# Nanobody mutations against HypC

The target was the bacterial hydrogenase maturation factor HypC.

Target sequence: MCLAIPGKIVEFEEKNGIRIGKVDFGGVTRQVFLDFVPEARVDDFVLVHVGFAISRLDEAEAERTYRALESMGVLDEEPGGGPGPEPDPTR

Starting nanobody, numbered sequentially along the chain: QVQLVESGGGLVQPGGSLRLSCVASGFSFSYSNVYVMGWFRQAPGKEREGLSRILIGFGDLTSYSDSVKGRFTISRDNAKNTVYLQMNSLKPEDTAVYYCARADAEDLYENPFAYWGQGTQVTVSS

Here is the predicted structure of the unmutated complex.
């Protein structure tokens, strides 16, 4: 199951049409591709899937999404998780 | 082993259209992996410029630079492992070598696009 995890933009840079930033996922910071959310700025929340931000969230939406993920016990894994050891990425 | 091969460039008059193709091999658009594919261009004496990106493997998100928005359209055909750039209303300033590229999610900070094609020349002249 590929999950999209909310995080908060702490900084970003745009060079030659490419936006990449640091996103904080409740204490874990990762580099995230921000091109698909061109209006997002520092302190905004974004929903991140496999290292790519796919939408901007307001703070209430981010909090609700984070709490829902917590209640399902899925936040023990790293955000943006790639293919797991099993099952195979095909099918 | 990842290879990207652009085609479809050529000479065209101002106001004309071209469609570029980028055929990918060494990975598949059709399976569960997620990638960003992008089109870039570089004119002589200028820095390489990102034009459009498309998310592969999760939804249909696209992005365009202001210089091409409304004139260029990125699309894909997963069965053919191919990304397209439809270029309309071409102008002399669109003359450049056009490159296809794939971004890996890992280490996006300094060089987000790790795989590049050889490029295809587009010349727009009156």
């Amino acid at each position: 199951m590929c999950l999209a995890i909310p995080g908060k933009i702490v900084e970003f840079e745009e060079k030659n049409g490419i936006r990449i930033g640091k996103v904080d996922f409740g204490g874990v910071t990762r580099q995230v591709f921000l091109d698909f959310v061109p209006e997002a700025r520092v302190d905004d929340f974004v929903l991140v899937h496999v290292g790519f931000a796919i939408s901007r969230l307001d703070e209430a939406e981010a909090e609700r999404t984070y709490r829902a993920l917590e209640s399902m016990g899925v936040l023990d894994e790293e955000p943006g998780g790639g293919p797991g050891p099993e099952p195979d990425p095909t099918r | 082993q990842v290879q990207l091969v652009e085609s479809g460039g050529g000479l065209v008059q101002p106001g004309g259209s071209l469609r570029l193709s980028c055929v990918a091999s060494g990975f598949s658009f059709s399976y569960s992996n997620v990638y960003v594919m992008g089109w870039f261009r570089q004119a002589p004496g200028k820095e390489r410029e990102g034009l459009s990106r498309i998310l592969i493997g999760f939804g249909d998100l696209t992005s365009y630079s202001d210089s091409v928005k409304g004139r260029f359209t990125i699309s894909r055909d997963n069965a053919k492992n191919t990304v397209y750039l439809q270029m309309n209303s071409l102008k002399p300033e669109d003359t450049a070598v056009y490159y296809c590229a794939r971004a890996d999610a890992e280490d996006l900070y300094e060089n987000p696009f790790a795989y590049w094609g050889q490029g295809t020349q587009v010349t727009v002249s009156s």

All structures and changes in binding described here were computed, not measured.

1. With V34T, the binder was predicted to hold the target more firmly. Val34 in CDR1 had rested against target Val50 and Phe52. Threonine, similar in size but carrying a hydroxyl, kept both and added target His49, which may favor a polar neighbor. The pose shifted, and binder Tyr109 eased away from target Gln31. This candidate became the baseline.

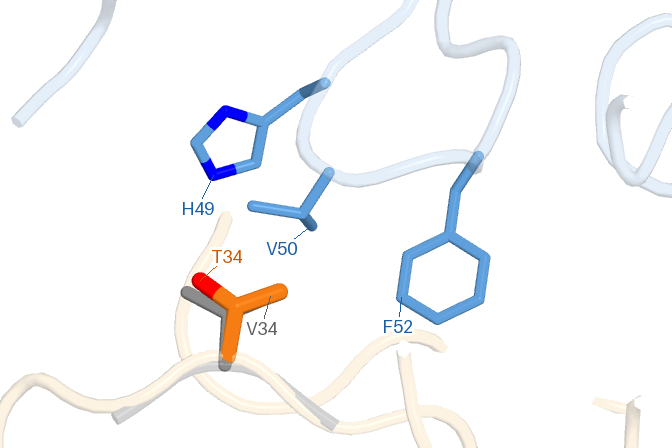
V34T (old side chain gray, new orange) beside target His49, Val50 and Phe52 (blue), with the old binder laid onto the new pose. These views use one predicted model apiece and draw its polar contacts as dashes; the text follows the consensus of the predictions, so the two can differ.

2. With T34I+R53A+Y109Q in place, predicted binding fell sharply. No reliable pose emerged, so the new contacts were unknown. In CDR2, Arg53 had formed a salt bridge with target Asp35, hydrogen-bonded to the Gly17 backbone and lain against Phe33 and Phe36. Losing that network was a plausible cause, though no mutation was isolated.

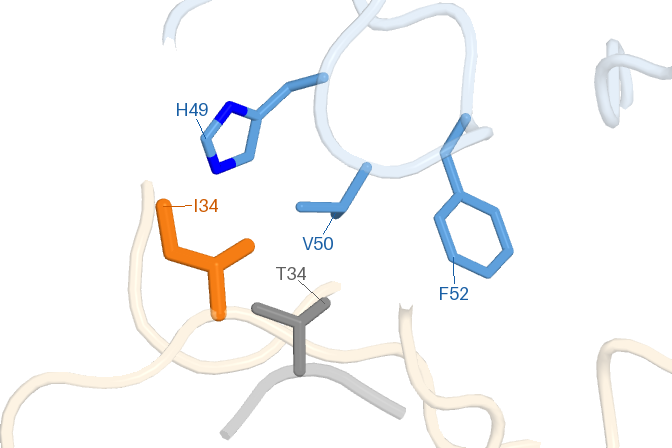
T34I beside target His49, Val50 and Phe52.

3. T34F+I54M+F58Y registered a drop in predicted affinity. The bulky Phe34 kept target His49 but lost Val50 and Phe52. In CDR2, Tyr58 kept target Ile54 but lost His49, while binder position 54 only grazed target Phe36 before and after. Either loss could have contributed.

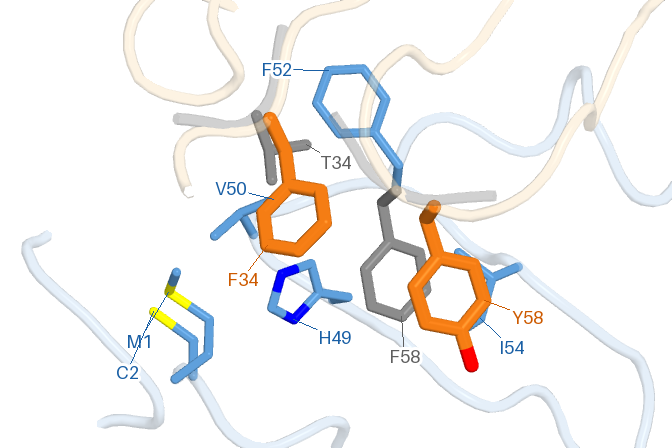
T34F and F58Y near target His49, Val50, Phe52 and Ile54.

4. V36I+L61T+P112L appeared detrimental to modelled binding, and the complex could not be placed with confidence. All three original residues had made hydrophobic contacts: Val36 (CDR1) with target Phe33, Phe36 and Phe52, Leu61 (CDR2) with target Phe36 and Ile54, and Pro112 (CDR3) with target Ile20. Their effects could not be separated.

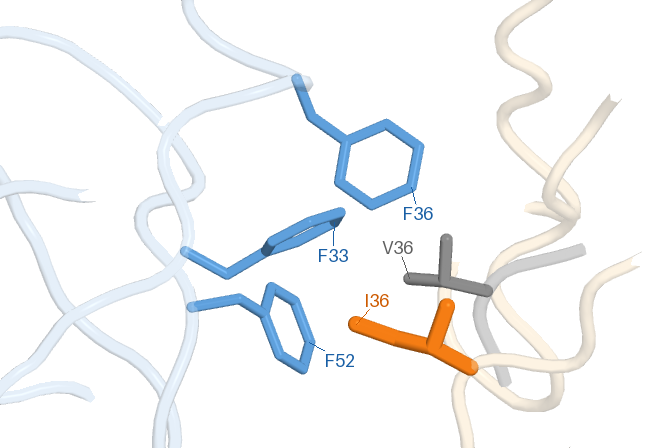
V36I beside target Phe33, Phe36 and Phe52.

5. Per the model, Y109N probably did not alter affinity for the target. Tyrosine and asparagine at this CDR3 position both merely brushed target Gln31, suggesting that the ring contributed little. The mutation was not kept.

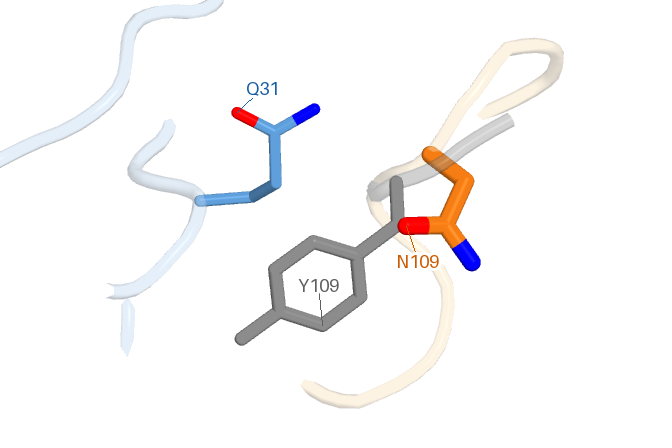
Y109N near target Gln31, with the old binder laid onto the new pose.

6. With E106I, the binder was predicted to hold the target about as firmly. Glu106 in CDR3 had no stable contact, whereas isoleucine reached target Gln31 and Val32. The added contacts brought no clear gain, and the baseline still carried V34T alone.

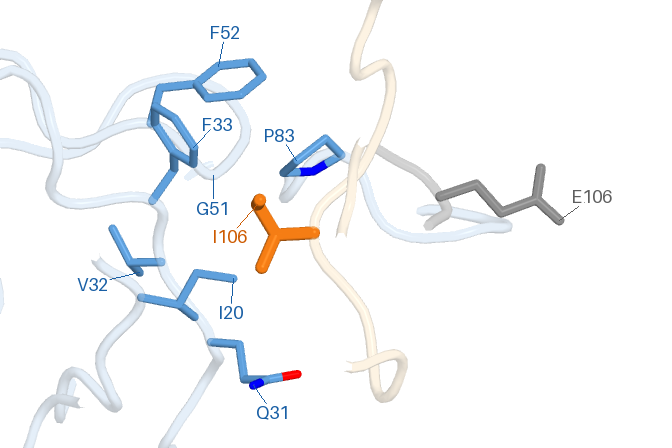
E106I near target Gln31 and Val32, with the old binder laid onto the new pose.

7. With V36A in place, predicted binding rose. Alanine gave up valine's contact with target Phe33 but stayed against Phe36 and Phe52. A smaller side chain may have let CDR1 settle more comfortably against these large rings. V34T+V36A became the baseline, in which Thr34 also hydrogen-bonded to target His49.

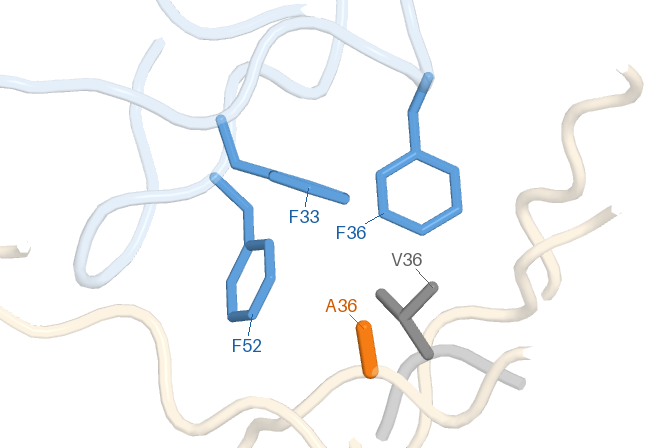
V36A beside target Phe33, Phe36 and Phe52.

8. For T34D, computed affinity was down. Aspartate lost threonine's hydrogen bond and close packing, only skimming target Cys2, His49, Val50 and Phe52. A charge was probably costly beside this largely nonpolar patch. New contacts from binder Ser63 to the target Asp35 backbone and from binder Leu108 to target Gly51 did not compensate.

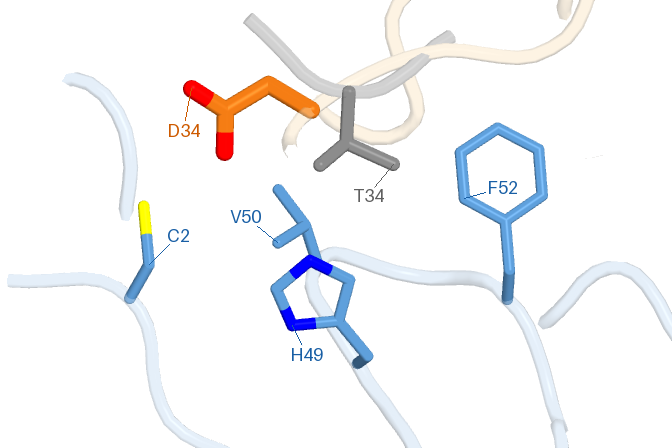
T34D beside target Cys2, His49, Val50 and Phe52.

9. L108I appeared inconsequential for predicted binding. Leu108 in CDR3 had only grazed target Gln31. Isoleucine settled against target Phe33, but binder Pro112 lost its contact with that ring, so the changes may have cancelled out. The baseline stood.

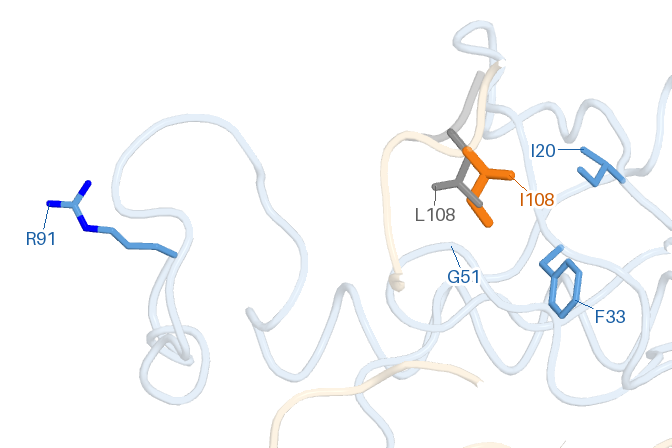
L108I near target Ile20, Phe33 and Gly51.

10. Per the model, T34R probably lowered affinity by a large margin. No dependable pose was found. Arginine was likely too long and too charged for the site threonine had occupied against target His49, Val50 and Phe52.

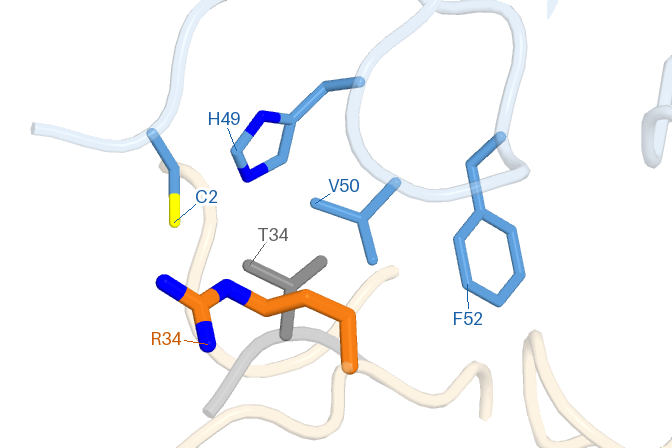
T34R beside target Cys2, His49, Val50 and Phe52.

11. With F58Y, the binder was expected to hold the target about as firmly as the baseline did. Both rings lay against target His49 and Ile54, so the extra hydroxyl seemed tolerated without adding anything. This candidate was not adopted.

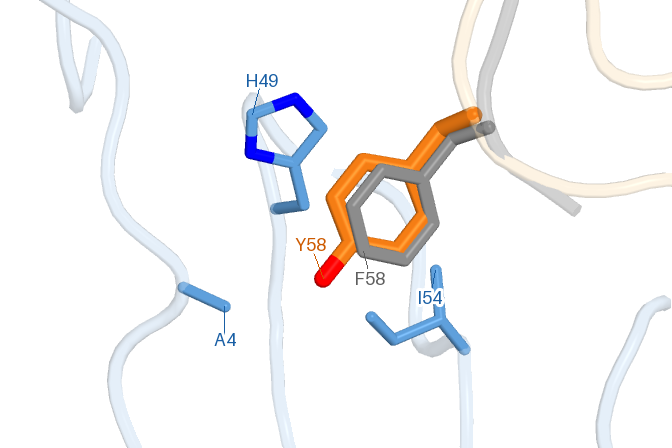
F58Y near target Ala4, His49 and Ile54.

12. With T34S+F58Y+L108P in place, modelled binding fell. Ser34 kept the hydrogen bond to target His49 but lost threonine's packing, perhaps for want of its methyl group. Tyr58 lost target Ile54, and Pro108 made no lasting contact. The pose shifted, with binder Arg53 trading packing against target Phe33 for Asp35. No single mutation could be blamed.

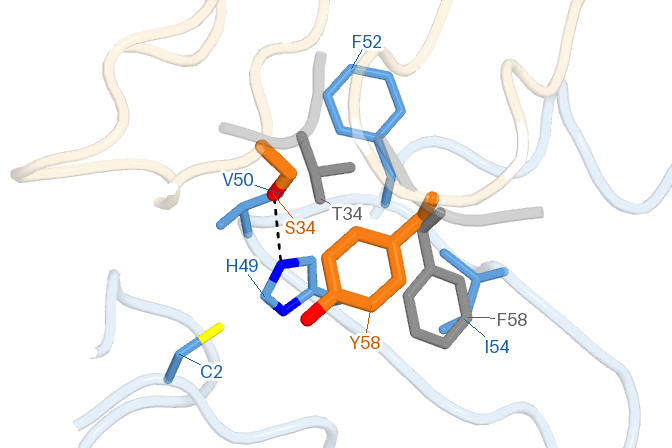
T34S and F58Y near target His49, Val50, Phe52 and Ile54.

13. For F29D, predicted affinity was flat. Neither residue at this CDR1 position made steady contact with the target. Binder Ser63 gained a hydrogen bond to the target Asp35 backbone, while those from binder Thr34 to target His49 and binder Glu47 to target Asn16 disappeared, suggesting that neither was indispensable. The mutation was not carried forward.

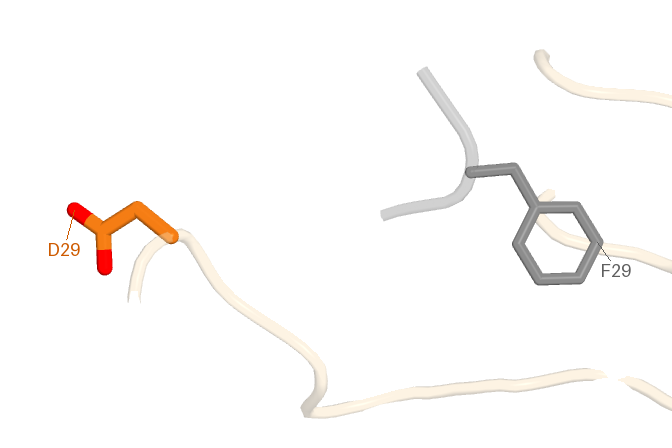
F29D, with the old binder laid onto the new pose and no target residue near enough to draw.

14. Y109N, now on the V34T+V36A baseline, again appeared inconsequential for computed binding. Either side chain made only glancing contact with target Gln31, and tyrosine was retained.

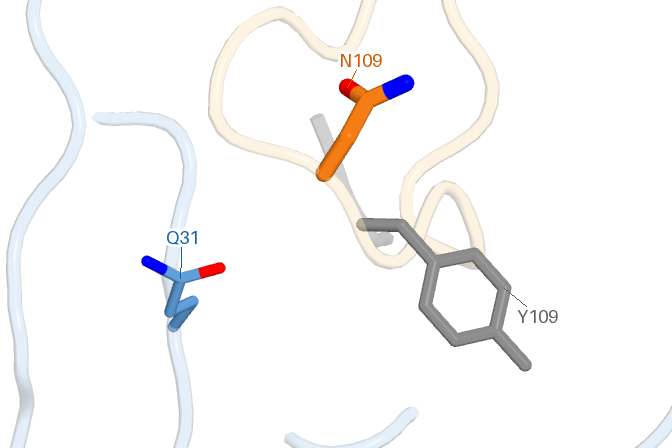
Y109N near target Gln31.

15. Per the model, A36I probably lowered affinity steeply. Isoleucine kept target Phe36 and gained Phe33 but lost Phe52. The pose moved, and binder Thr34 lost its hold on target His49 and Val50, although binder Phe58 reached target Phe52 and binder Tyr109 reached target Gln31. Since alanine had also outperformed valine, bulk here likely pushed CDR1 out of position.

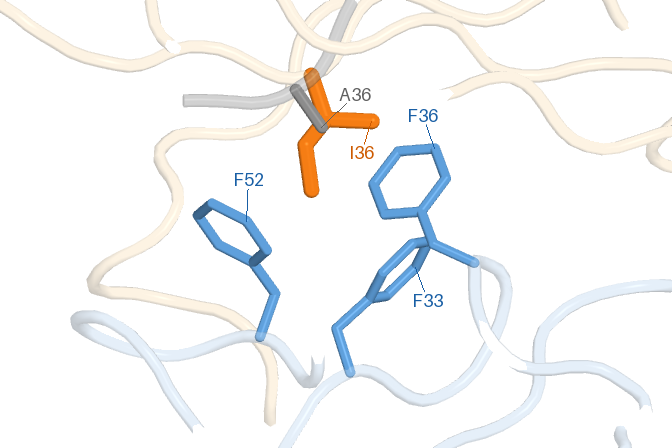
A36I beside target Phe33, Phe36 and Phe52.

16. With F58Y+L108I+A114P, the binder was predicted to hold the target more firmly. Tyr58 kept target His49 and Ile54. Where leucine had only brushed target Gln31, Ile108 nestled against Ile20, Gln31, Val32 and Phe33. Binder Ala103 gained target Phe33 as Arg53 lost it, and binder Tyr109 closed onto target Gln31. Position 114 had no stable contact before or after, but proline may have stiffened CDR3 in a favorable shape. F58Y and L108I had each been neutral alone and A114P was never tried alone, so the gain belonged to the combination, which became the baseline.

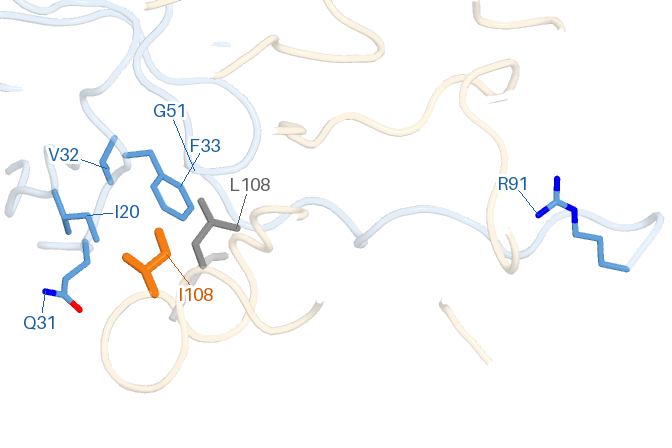
L108I near target Ile20, Gln31, Val32 and Phe33.

The best design carried V34T+V36A+F58Y+L108I+A114P. It was predicted to bind far better than the starting nanobody, with moderate confidence in its modelled interface.

Final sequence: QVQLVESGGGLVQPGGSLRLSCVASGFSFSYSNTYAMGWFRQAPGKEREGLSRILIGYGDLTSYSDSVKGRFTISRDNAKNTVYLQMNSLKPEDTAVYYCARADAEDIYENPFPYWGQGTQVTVSS

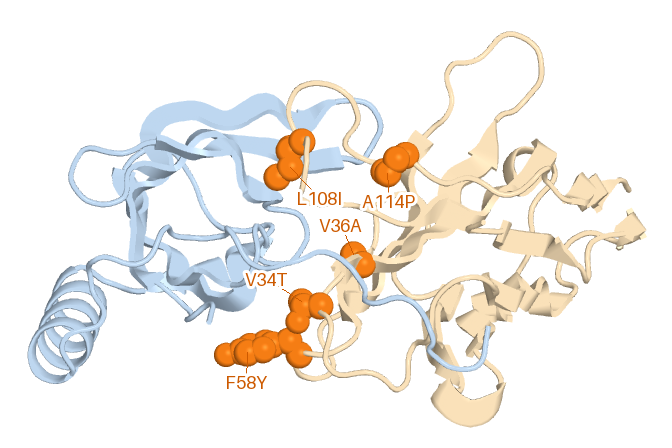
The final complex, with the target pale blue, the binder pale orange and side chains that differ from the start as orange spheres.

Overall, the predictions favored a close fit around the target's aromatic patch of Phe33, Phe36 and Phe52, with the clearest preferences in CDR1. Binder position 36 did best with the small side chain of alanine. Position 34 did best with threonine, which offered a hydroxyl to target His49 while still packing against Val50 and Phe52.

In CDR2, either phenylalanine or tyrosine at position 58 suited target His49 and Ile54. In CDR3, isoleucine at 108 covered target Ile20 and Gln31 to Phe33, but was favored only alongside Tyr58 and Pro114. Binder positions 29, 106 and 109 were indifferent to the single mutations tried.

The rest of the interface was supported by modelled contacts rather than isolated mutations. Binder Arg53 paired its positive charge with target Asp35, and framework Glu47 and Gly50 hydrogen-bonded to target Asn16. Binder Leu55 and Leu61 gave hydrophobic cover to target Phe36, as binder Phe40, Pro112 and Phe113 together did for target Ile18, Ile20 and Phe33.

The predictions disfavored charge at binder position 34 and added bulk at 36. Less certainly, because these mutations came in groups, they also argued against isoleucine, phenylalanine or serine at 34, proline at 108, and replacing Arg53, Leu61 or Pro112.